# Shaping a minibinder for an archaeal thioredoxin-like protein

The target is a protein with a thioredoxin-like fold from a Thorarchaeota archaeon, and the sequence here may be just one domain of it. The site is a helical face with neighboring strands and loops.

Target sequence: MDKKVKVTVFLPVGVCGCSQTGFLQRVYMAVQKHSDIVEYDEASADSEAAKKAGVSYRGVLVGSRLLQANPTVQMIEEAILAEAEQMRKR

Starting minibinder, 69 residues long: SEDDELEKIARIIDKAVEIVREEIDKGKLKLKDKKAIKKFIKEILKELFKYLKNVNLKLAVKFILRMVQ

Folding the sequences together gives this model.
Amino acid sequence: MDKKVKVTVFLPVGVCGCSQTGFLQRVYMAVQKHSDIVEYDEASADSEAAKKAGVSYRGVLVGSRLLQANPTVQMIEEAILAEAEQMRKR
Amino acid sequence: SEDDELEKIARIIDKAVEIVREEIDKGKLKLKDKKAIKKFIKEILKELFKYLKNVNLKLAVKFILRMVQ
């Protein structure tokens, strides 16, 4: 597969990453498991990408699938695999 | 199992964060010096991931760097 699933993490402005450790670790675990097919990026919750995605505080955007609040590792992993499958069909 | 390996990787990430934070607390690393912190993270992970395969080191560095700042 030549294309990679884009996964973007949105983090609140001016918040120490140390306060987001649980969320970041769940994202890490899902992305690391599928790191060969994932392009990972990080953005601020006040960025244009966040506005377009509908993120106001914290979230994970997997392709066009937005996961907000506290997604589990499984939810993030399932979104990655679903996006990868959709990309194959196109 | 693959879940066991993923759990080991997560523990290594937690340990790396702990080590980096301790060095910052001691004043041996400066919070503002991202290049030095990144270099130190790479050295730690080289040792901690020595017996694990298929670990995306570049990804681990990004996450640890974010978690300590």

The binder's first and third helices meet around the target's Tyr28. Nearby, the target offers hydrophobic side chains such as Leu24 and Val31 and polar ones such as Gln25 and Glu42. Every verdict on binding below comes from computation rather than measurement, as does every structure.

Each candidate adds mutations to the parent sequence, meaning the best binder so far.

## 1. Positions 9 and 24

Mutating isoleucine 9 to glutamine and isoleucine 24 to valine, both in the first helix, is predicted to be helpful. Ile9 rests against the target's Tyr28, whereas Gln9 hydrogen-bonds to it, plausibly suiting a ring that carries a hydroxyl. Binder position 24 has no lasting target contact either way, and binder Asn54 loses a backbone hydrogen bond to target Gln32. Both mutations enter the parent sequence.

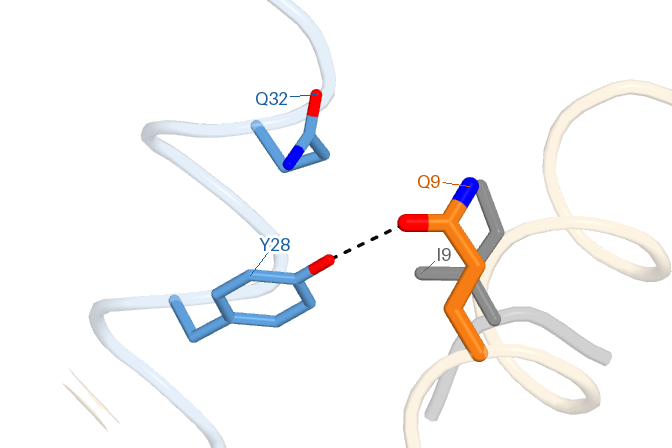
Isoleucine 9 to glutamine, with the old side chain in gray, the new one in orange, and target Tyr28 and Gln32 in blue. Dashes in these pictures mark polar contacts in a single prediction; the description keeps to bonds found in a majority of the models.

## 2. Positions 2 and 63

With glutamate 2 to alanine and phenylalanine 63 to glycine, the candidate is far less likely to bind, by the model. In the parent sequence, Glu2 touches target Lys33, and Phe63 reaches from the third helix to target Leu24, Val27, Tyr28 and Tyr40. The candidate cannot be placed reliably. Glycine probably leaves that hydrophobic patch uncovered and loosens the helix.

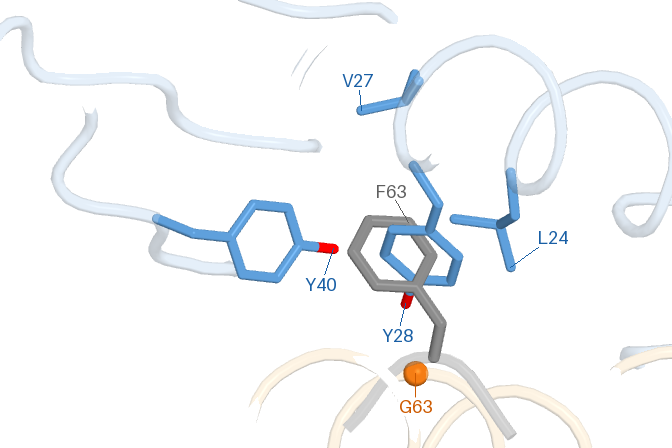
Phenylalanine 63 to glycine, beside target Leu24, Val27, Tyr28 and Tyr40.

## 3. Positions 2 and 60

Glutamate 2 to glutamine plus alanine 60 to proline is predicted to be very harmful. The positions keep their respective contacts with target Lys33 and Tyr28, but binder Ala10 and Asn56 lose backbone hydrogen bonds to the target. Proline lacks the amide hydrogen a helix relies on, so it may distort the third helix.

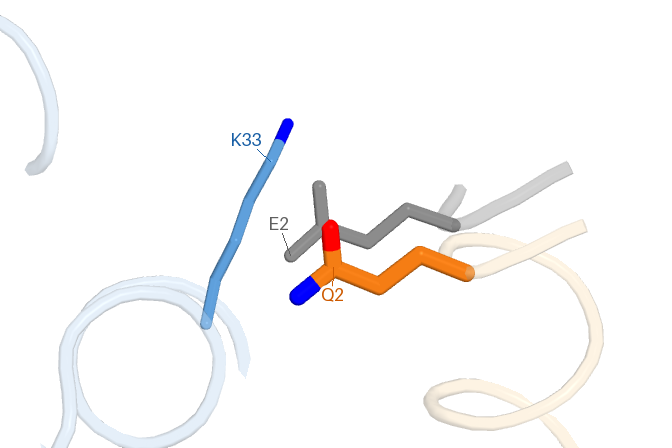
Glutamate 2 to glutamine, next to target Lys33.

## 4. Positions 14 and 56

Changing aspartate 14 to tyrosine and asparagine 56 to glutamine is expected to give a weaker binder. In the first helix, Tyr14 leans on target Gln25 where aspartate makes a hydrogen bond. In the loop, Gln56 keeps the backbone bond to target Gln32 but leaves target Ser35. Binder Ala10 loses its bond to Gln25 and binder Leu59 slips off target Tyr28, suggesting that the added bulk disturbs the fit.

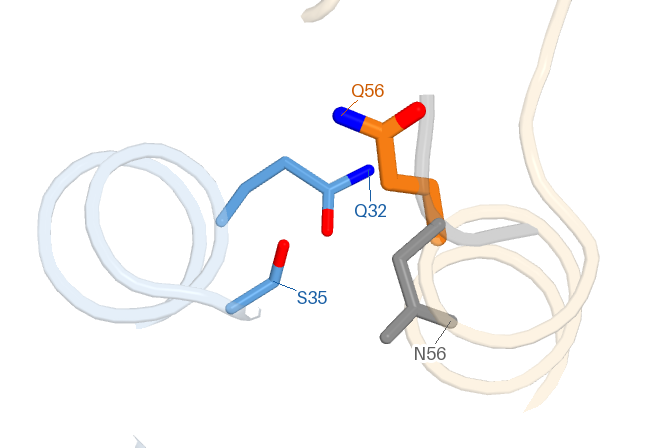
Asparagine 56 to glutamine, with target Gln32 and Ser35.

## 5. Positions 9 and 67

This candidate carries glutamine 9 to leucine and methionine 67 to histidine, and the model finds it much less likely to bind. No trustworthy pose emerges. Leucine cannot reproduce Gln9's hydrogen bond to target Tyr28. Near the third helix's end, a rigid, polar histidine may fit poorly where flexible methionine lies along target Leu24 and Gln25.

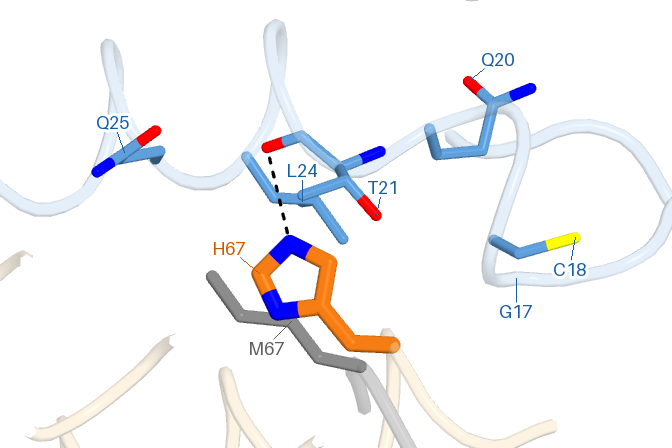
Methionine 67 to histidine, near target Cys18, Thr21, Leu24 and Gln25.

## 6. Positions 13 and 59

Isoleucine 13 to tryptophan with leucine 59 to glutamine is expected to make a much weaker binder. Trp13 still meets target Tyr28. In the third helix, however, Gln59 trades leucine's contacts with target Tyr28, Val31, Gln32 and Tyr40 for a hydrogen bond to the backbone of target Val38. That bond is probably poor compensation for the lost hydrophobic burial.

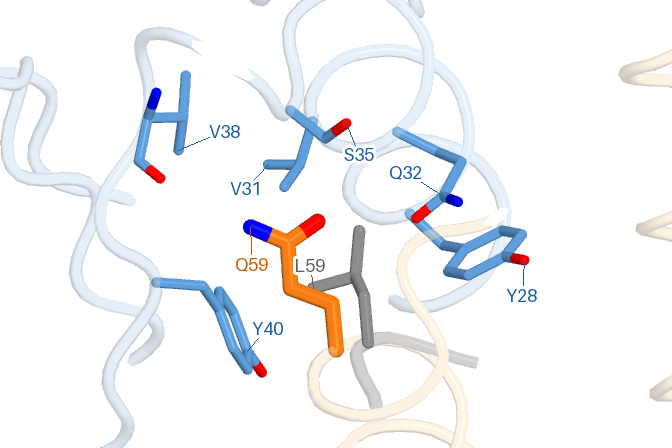
Leucine 59 to glutamine, among target Tyr28, Val31, Gln32, Val38 and Tyr40.

## 7. Positions 66 and 67

Together, arginine 66 to glutamate and methionine 67 to lysine are predicted to be strongly harmful. Arg66, in the third helix, forms a salt bridge with target Glu42. Glu66 hydrogen-bonds to target Tyr40 but puts a negative charge beside Glu42, where repulsion is likely. Lys67 preserves the backbone bond to target Cys18 while bringing a charge toward the target's hydrophobic Leu24, another possible cost.

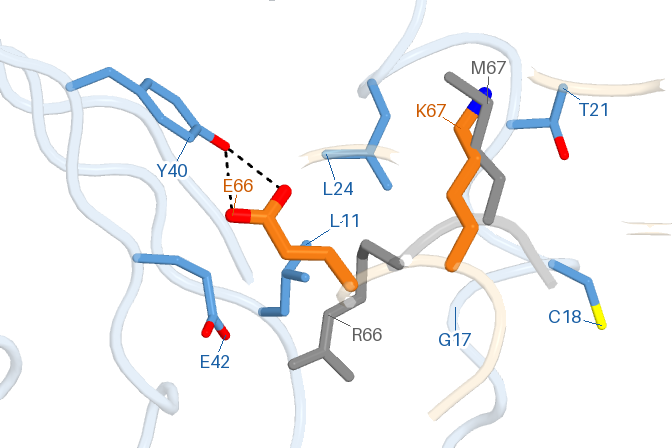
Arginine 66 to glutamate and methionine 67 to lysine, facing target Cys18, Leu24, Tyr40 and Glu42.

## 8. Positions 55, 59 and 63

After valine 55 to leucine, leucine 59 to serine and phenylalanine 63 to tyrosine, binding is far less likely, by the model. The loop residue Val55 only grazes the target, while Leu59 and Phe63 cover its hydrophobic center. The candidate has no dependable placement, but serine may be too small and polar here, and tyrosine's hydroxyl awkward to bury.

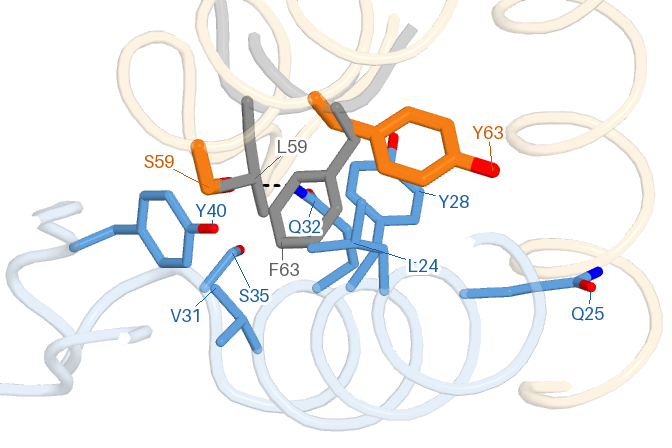
Leucine 59 to serine and phenylalanine 63 to tyrosine, with target Leu24, Tyr28, Val31 and Tyr40.

## 9. Positions 13, 60 and 63

A candidate combining isoleucine 13 to glutamine, alanine 60 to proline and phenylalanine 63 to arginine is expected to be a far weaker binder. The original residues all touch target Tyr28, and without them the pose is uncertain. Polar groups and a helix breaker probably spoil the nonpolar cradle around that ring.

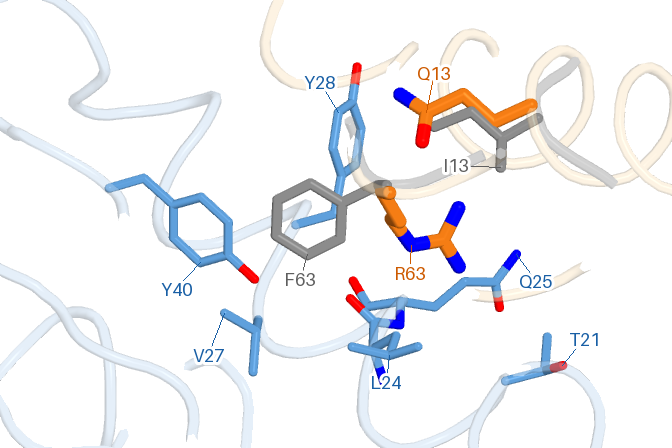
Phenylalanine 63 to arginine and isoleucine 13 to glutamine, overlaid on the parent's pose near target Leu24, Val27, Tyr28 and Tyr40.

## 10. Positions 60 and 66

For alanine 60 to phenylalanine and arginine 66 to asparagine, the predicted harm is large. Phe60 still touches target Tyr28, though it may crowd a space that suits alanine. Asn66 stays against target Leu11 and Leu24 but replaces the salt bridge to target Glu42 with a hydrogen bond. At target Lys33, binder Glu2 takes over the salt bridge from binder Asp3.

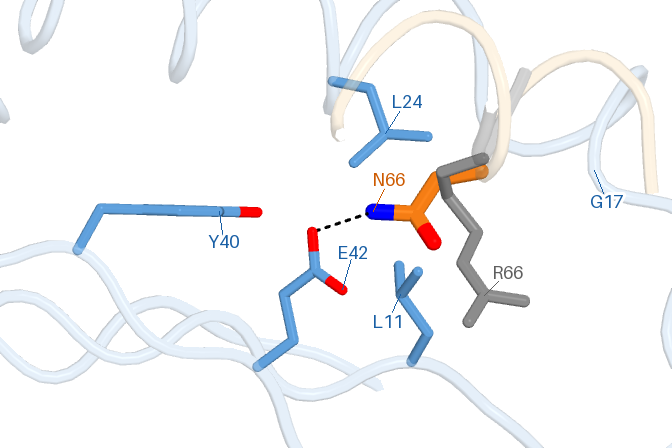
Arginine 66 to asparagine, beside target Leu11, Leu24 and Glu42.

## 11. Positions 2, 14 and 56

Glutamate 2 to tyrosine, aspartate 14 to serine and asparagine 56 to leucine are jointly predicted to be harmful. Tyr2 remains against target Lys33, but Ser14 loses the hydrogen bond to target Gln25, and Leu56 the backbone bond to target Gln32. Binder Asp3 and Leu6 also let go of Lys33, so the cost may be spread along the interface's edge.

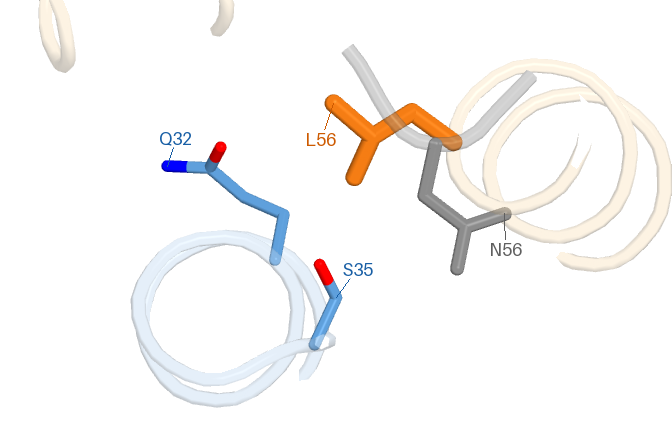
Asparagine 56 to leucine, near target Gln32 and Ser35.

## 12. Positions 51, 62 and 64

Mutating tyrosine 51 to phenylalanine, lysine 62 to arginine and isoleucine 64 to threonine is expected to yield a stronger binder. From the third helix, Lys62 merely brushes target Tyr40, while Arg62 lies against it and hydrogen-bonds to its backbone. Arginine's long reach and flat, hydrogen-donating tip may explain the gain, although loop position 51 and helical position 64, both without steady target contacts, could act indirectly. The gain comes despite binder Arg66 losing its salt bridge and Ala10 its backbone bond. All three mutations are carried forward.

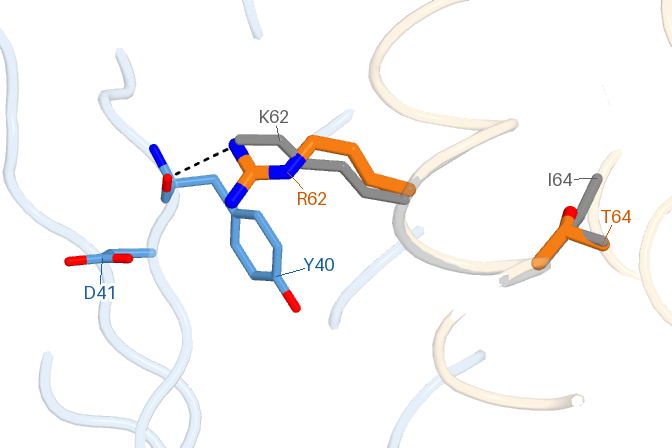
Lysine 62 to arginine and isoleucine 64 to threonine, with target Tyr40 and Asp41.

## 13. Positions 2 and 63

Glutamate 2 to methionine with phenylalanine 63 to leucine is predicted to be harmless, with no clear benefit. The pose shifts, and position 2 moves from target Lys33 to Val73. On the target, Leu63 keeps Leu24 and Tyr28 but exchanges Val27 and Tyr40 for Thr21 and Gln25. Another hydrophobic side chain can apparently serve here in a rearranged interface. The parent sequence stays.

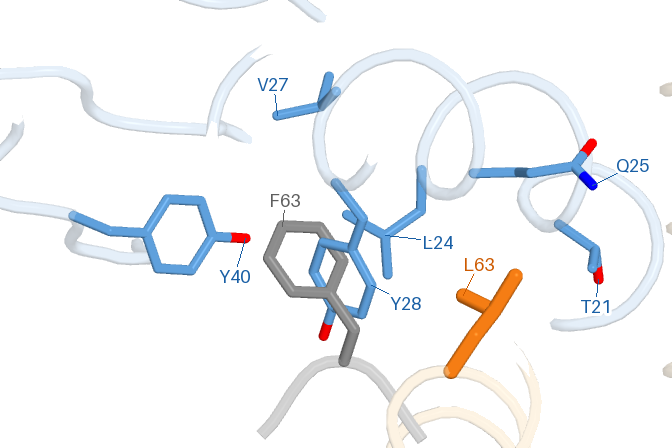
Phenylalanine 63 to leucine, among target Thr21, Leu24, Gln25, Val27, Tyr28 and Tyr40.

## 14. Positions 62 and 67

Arginine 62 to tryptophan and methionine 67 to threonine leave the candidate much less likely to bind, by the model. Trp62 touches target Val9 and Tyr40 and hydrogen-bonds to target Glu42, but gives up the bond to Tyr40's backbone. Thr67 retains the backbone bond to target Cys18 yet loses methionine's contacts with target Thr21, Leu24 and Gln25, presumably because it is too short.

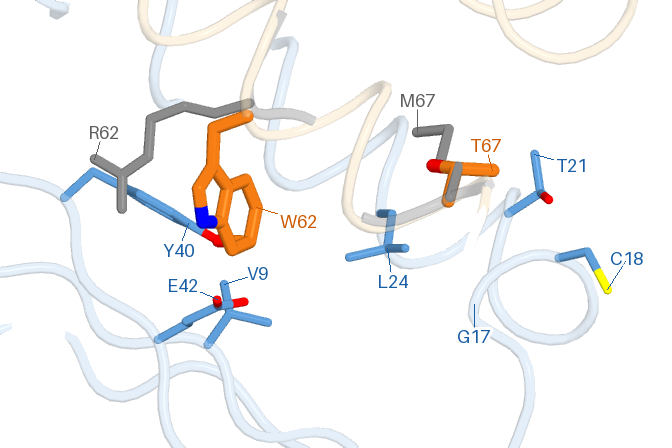
Methionine 67 to threonine and arginine 62 to tryptophan, facing target Val9, Cys18, Leu24, Tyr40 and Glu42.

## 15. Positions 13 and 14

With isoleucine 13 to leucine and aspartate 14 to alanine, the model rates binding as more likely. Leu13 keeps the contact with target Tyr28, while Ala14 gives up the hydrogen bond to target Gln25 and hardly reaches it. Binder Ala10 regains its backbone bond to Gln25, and binder Glu7 meets target Met29. Both new residues favor helices more than those they replace, which may help seat the first helix. The pair joins the parent sequence.

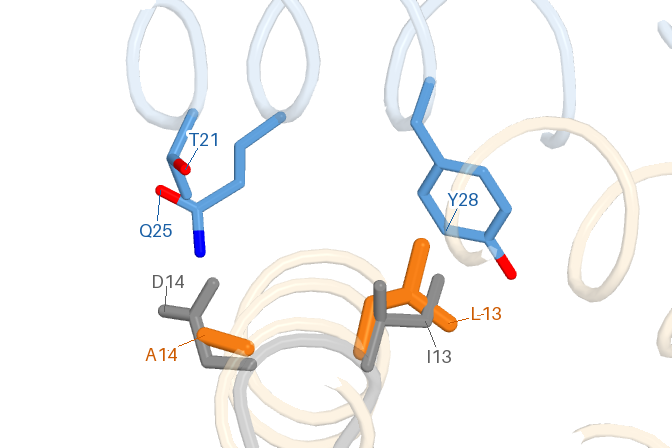
Isoleucine 13 to leucine and aspartate 14 to alanine, beside target Thr21, Gln25 and Tyr28.

## 16. Positions 14 and 15

Returning alanine 14 to aspartate while changing lysine 15 to glutamate is predicted to be very harmful. Asp14 recovers its hydrogen bond to target Gln25, position 15 stays out of the interface, and binder Asn54 and Leu59 gain contacts. These contacts do not explain the result. Adjacent negative charges might destabilize an already acidic first helix.

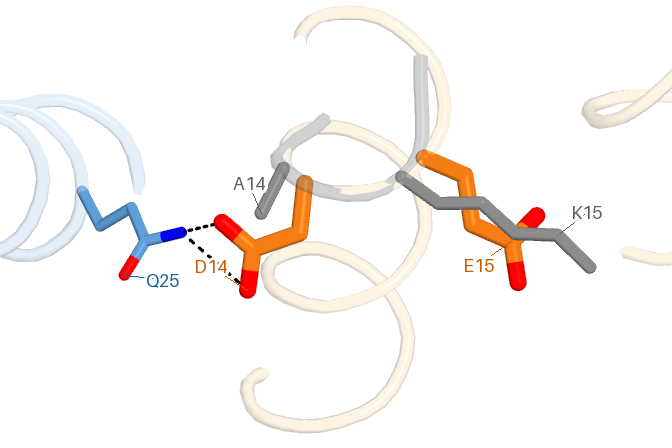
Alanine 14 to aspartate and lysine 15 to glutamate, with target Gln25.

## 17. Positions 30, 46 and 48

Lysine 30 to aspartate, lysine 46 to arginine and leucine 48 to arginine are expected to leave binding about the same. Position 30 is in a loop and the others are in the second helix. None holds a target contact before or after, which fits the neutral outcome. These mutations are not kept.

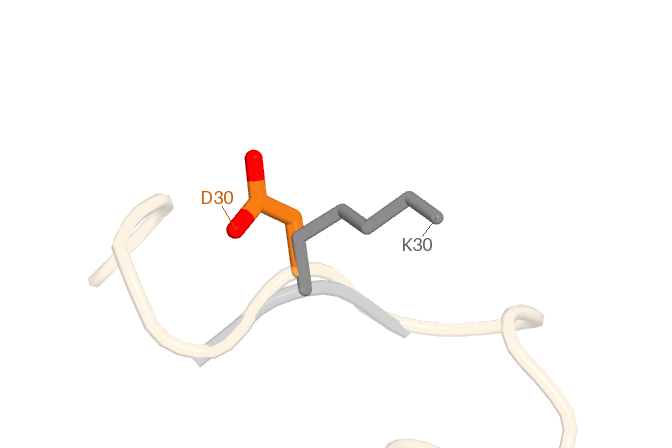
Lysine 30 to aspartate, with no target residue near enough to draw.

## The resulting design

Candidate 15 is the best overall, and it is predicted to be a far stronger binder than the start. It accumulates Gln9 and Val24, then Phe51, Arg62 and Thr64, and finally Leu13 and Ala14. Its interface is modelled with confidence.

Final sequence: SEDDELEKQARILAKAVEIVREEVDKGKLKLKDKKAIKKFIKEILKELFKFLKNVNLKLAVRFTLRMVQ

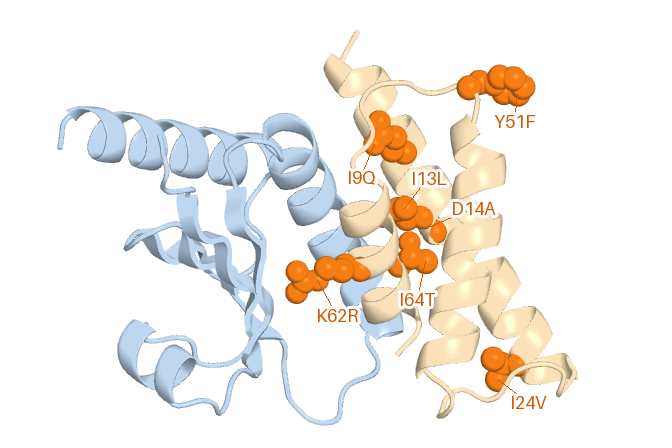
The final complex, with the target in pale blue, the binder in pale orange, and side chains that differ from the start as orange spheres.

## What this target wants

The predictions favor a hydrophobic center built from binder Leu13, Leu59, a small Ala60, Phe63 and a long, flexible Met67. Together these cover target Leu24, Tyr28, Val31 and Tyr40. Leucine is tolerated at position 63, with a shifted pose.

Around that center, they favor well-placed polar partners: binder Gln9 for target Tyr28, Arg62 for the backbone of target Tyr40, and Asp3 for target Lys33. Binder Asn56 holds a backbone bond to target Gln32, and Arg66 lies along target Leu11, Leu24 and Glu42, where a salt bridge appears optional. The best design also does without a side-chain hydrogen bond at position 14, using alanine instead.

Because mutations always come in groups here, the blame for any single one is an inference. Still, the predictions argue against polar residues at binder position 59, proline or a bulky ring at 60, glycine, tyrosine or arginine at 63, and threonine, histidine or lysine at 67. They also disfavor an acidic pair at 14 and 15, and a negative charge at 66 facing the target's Glu42.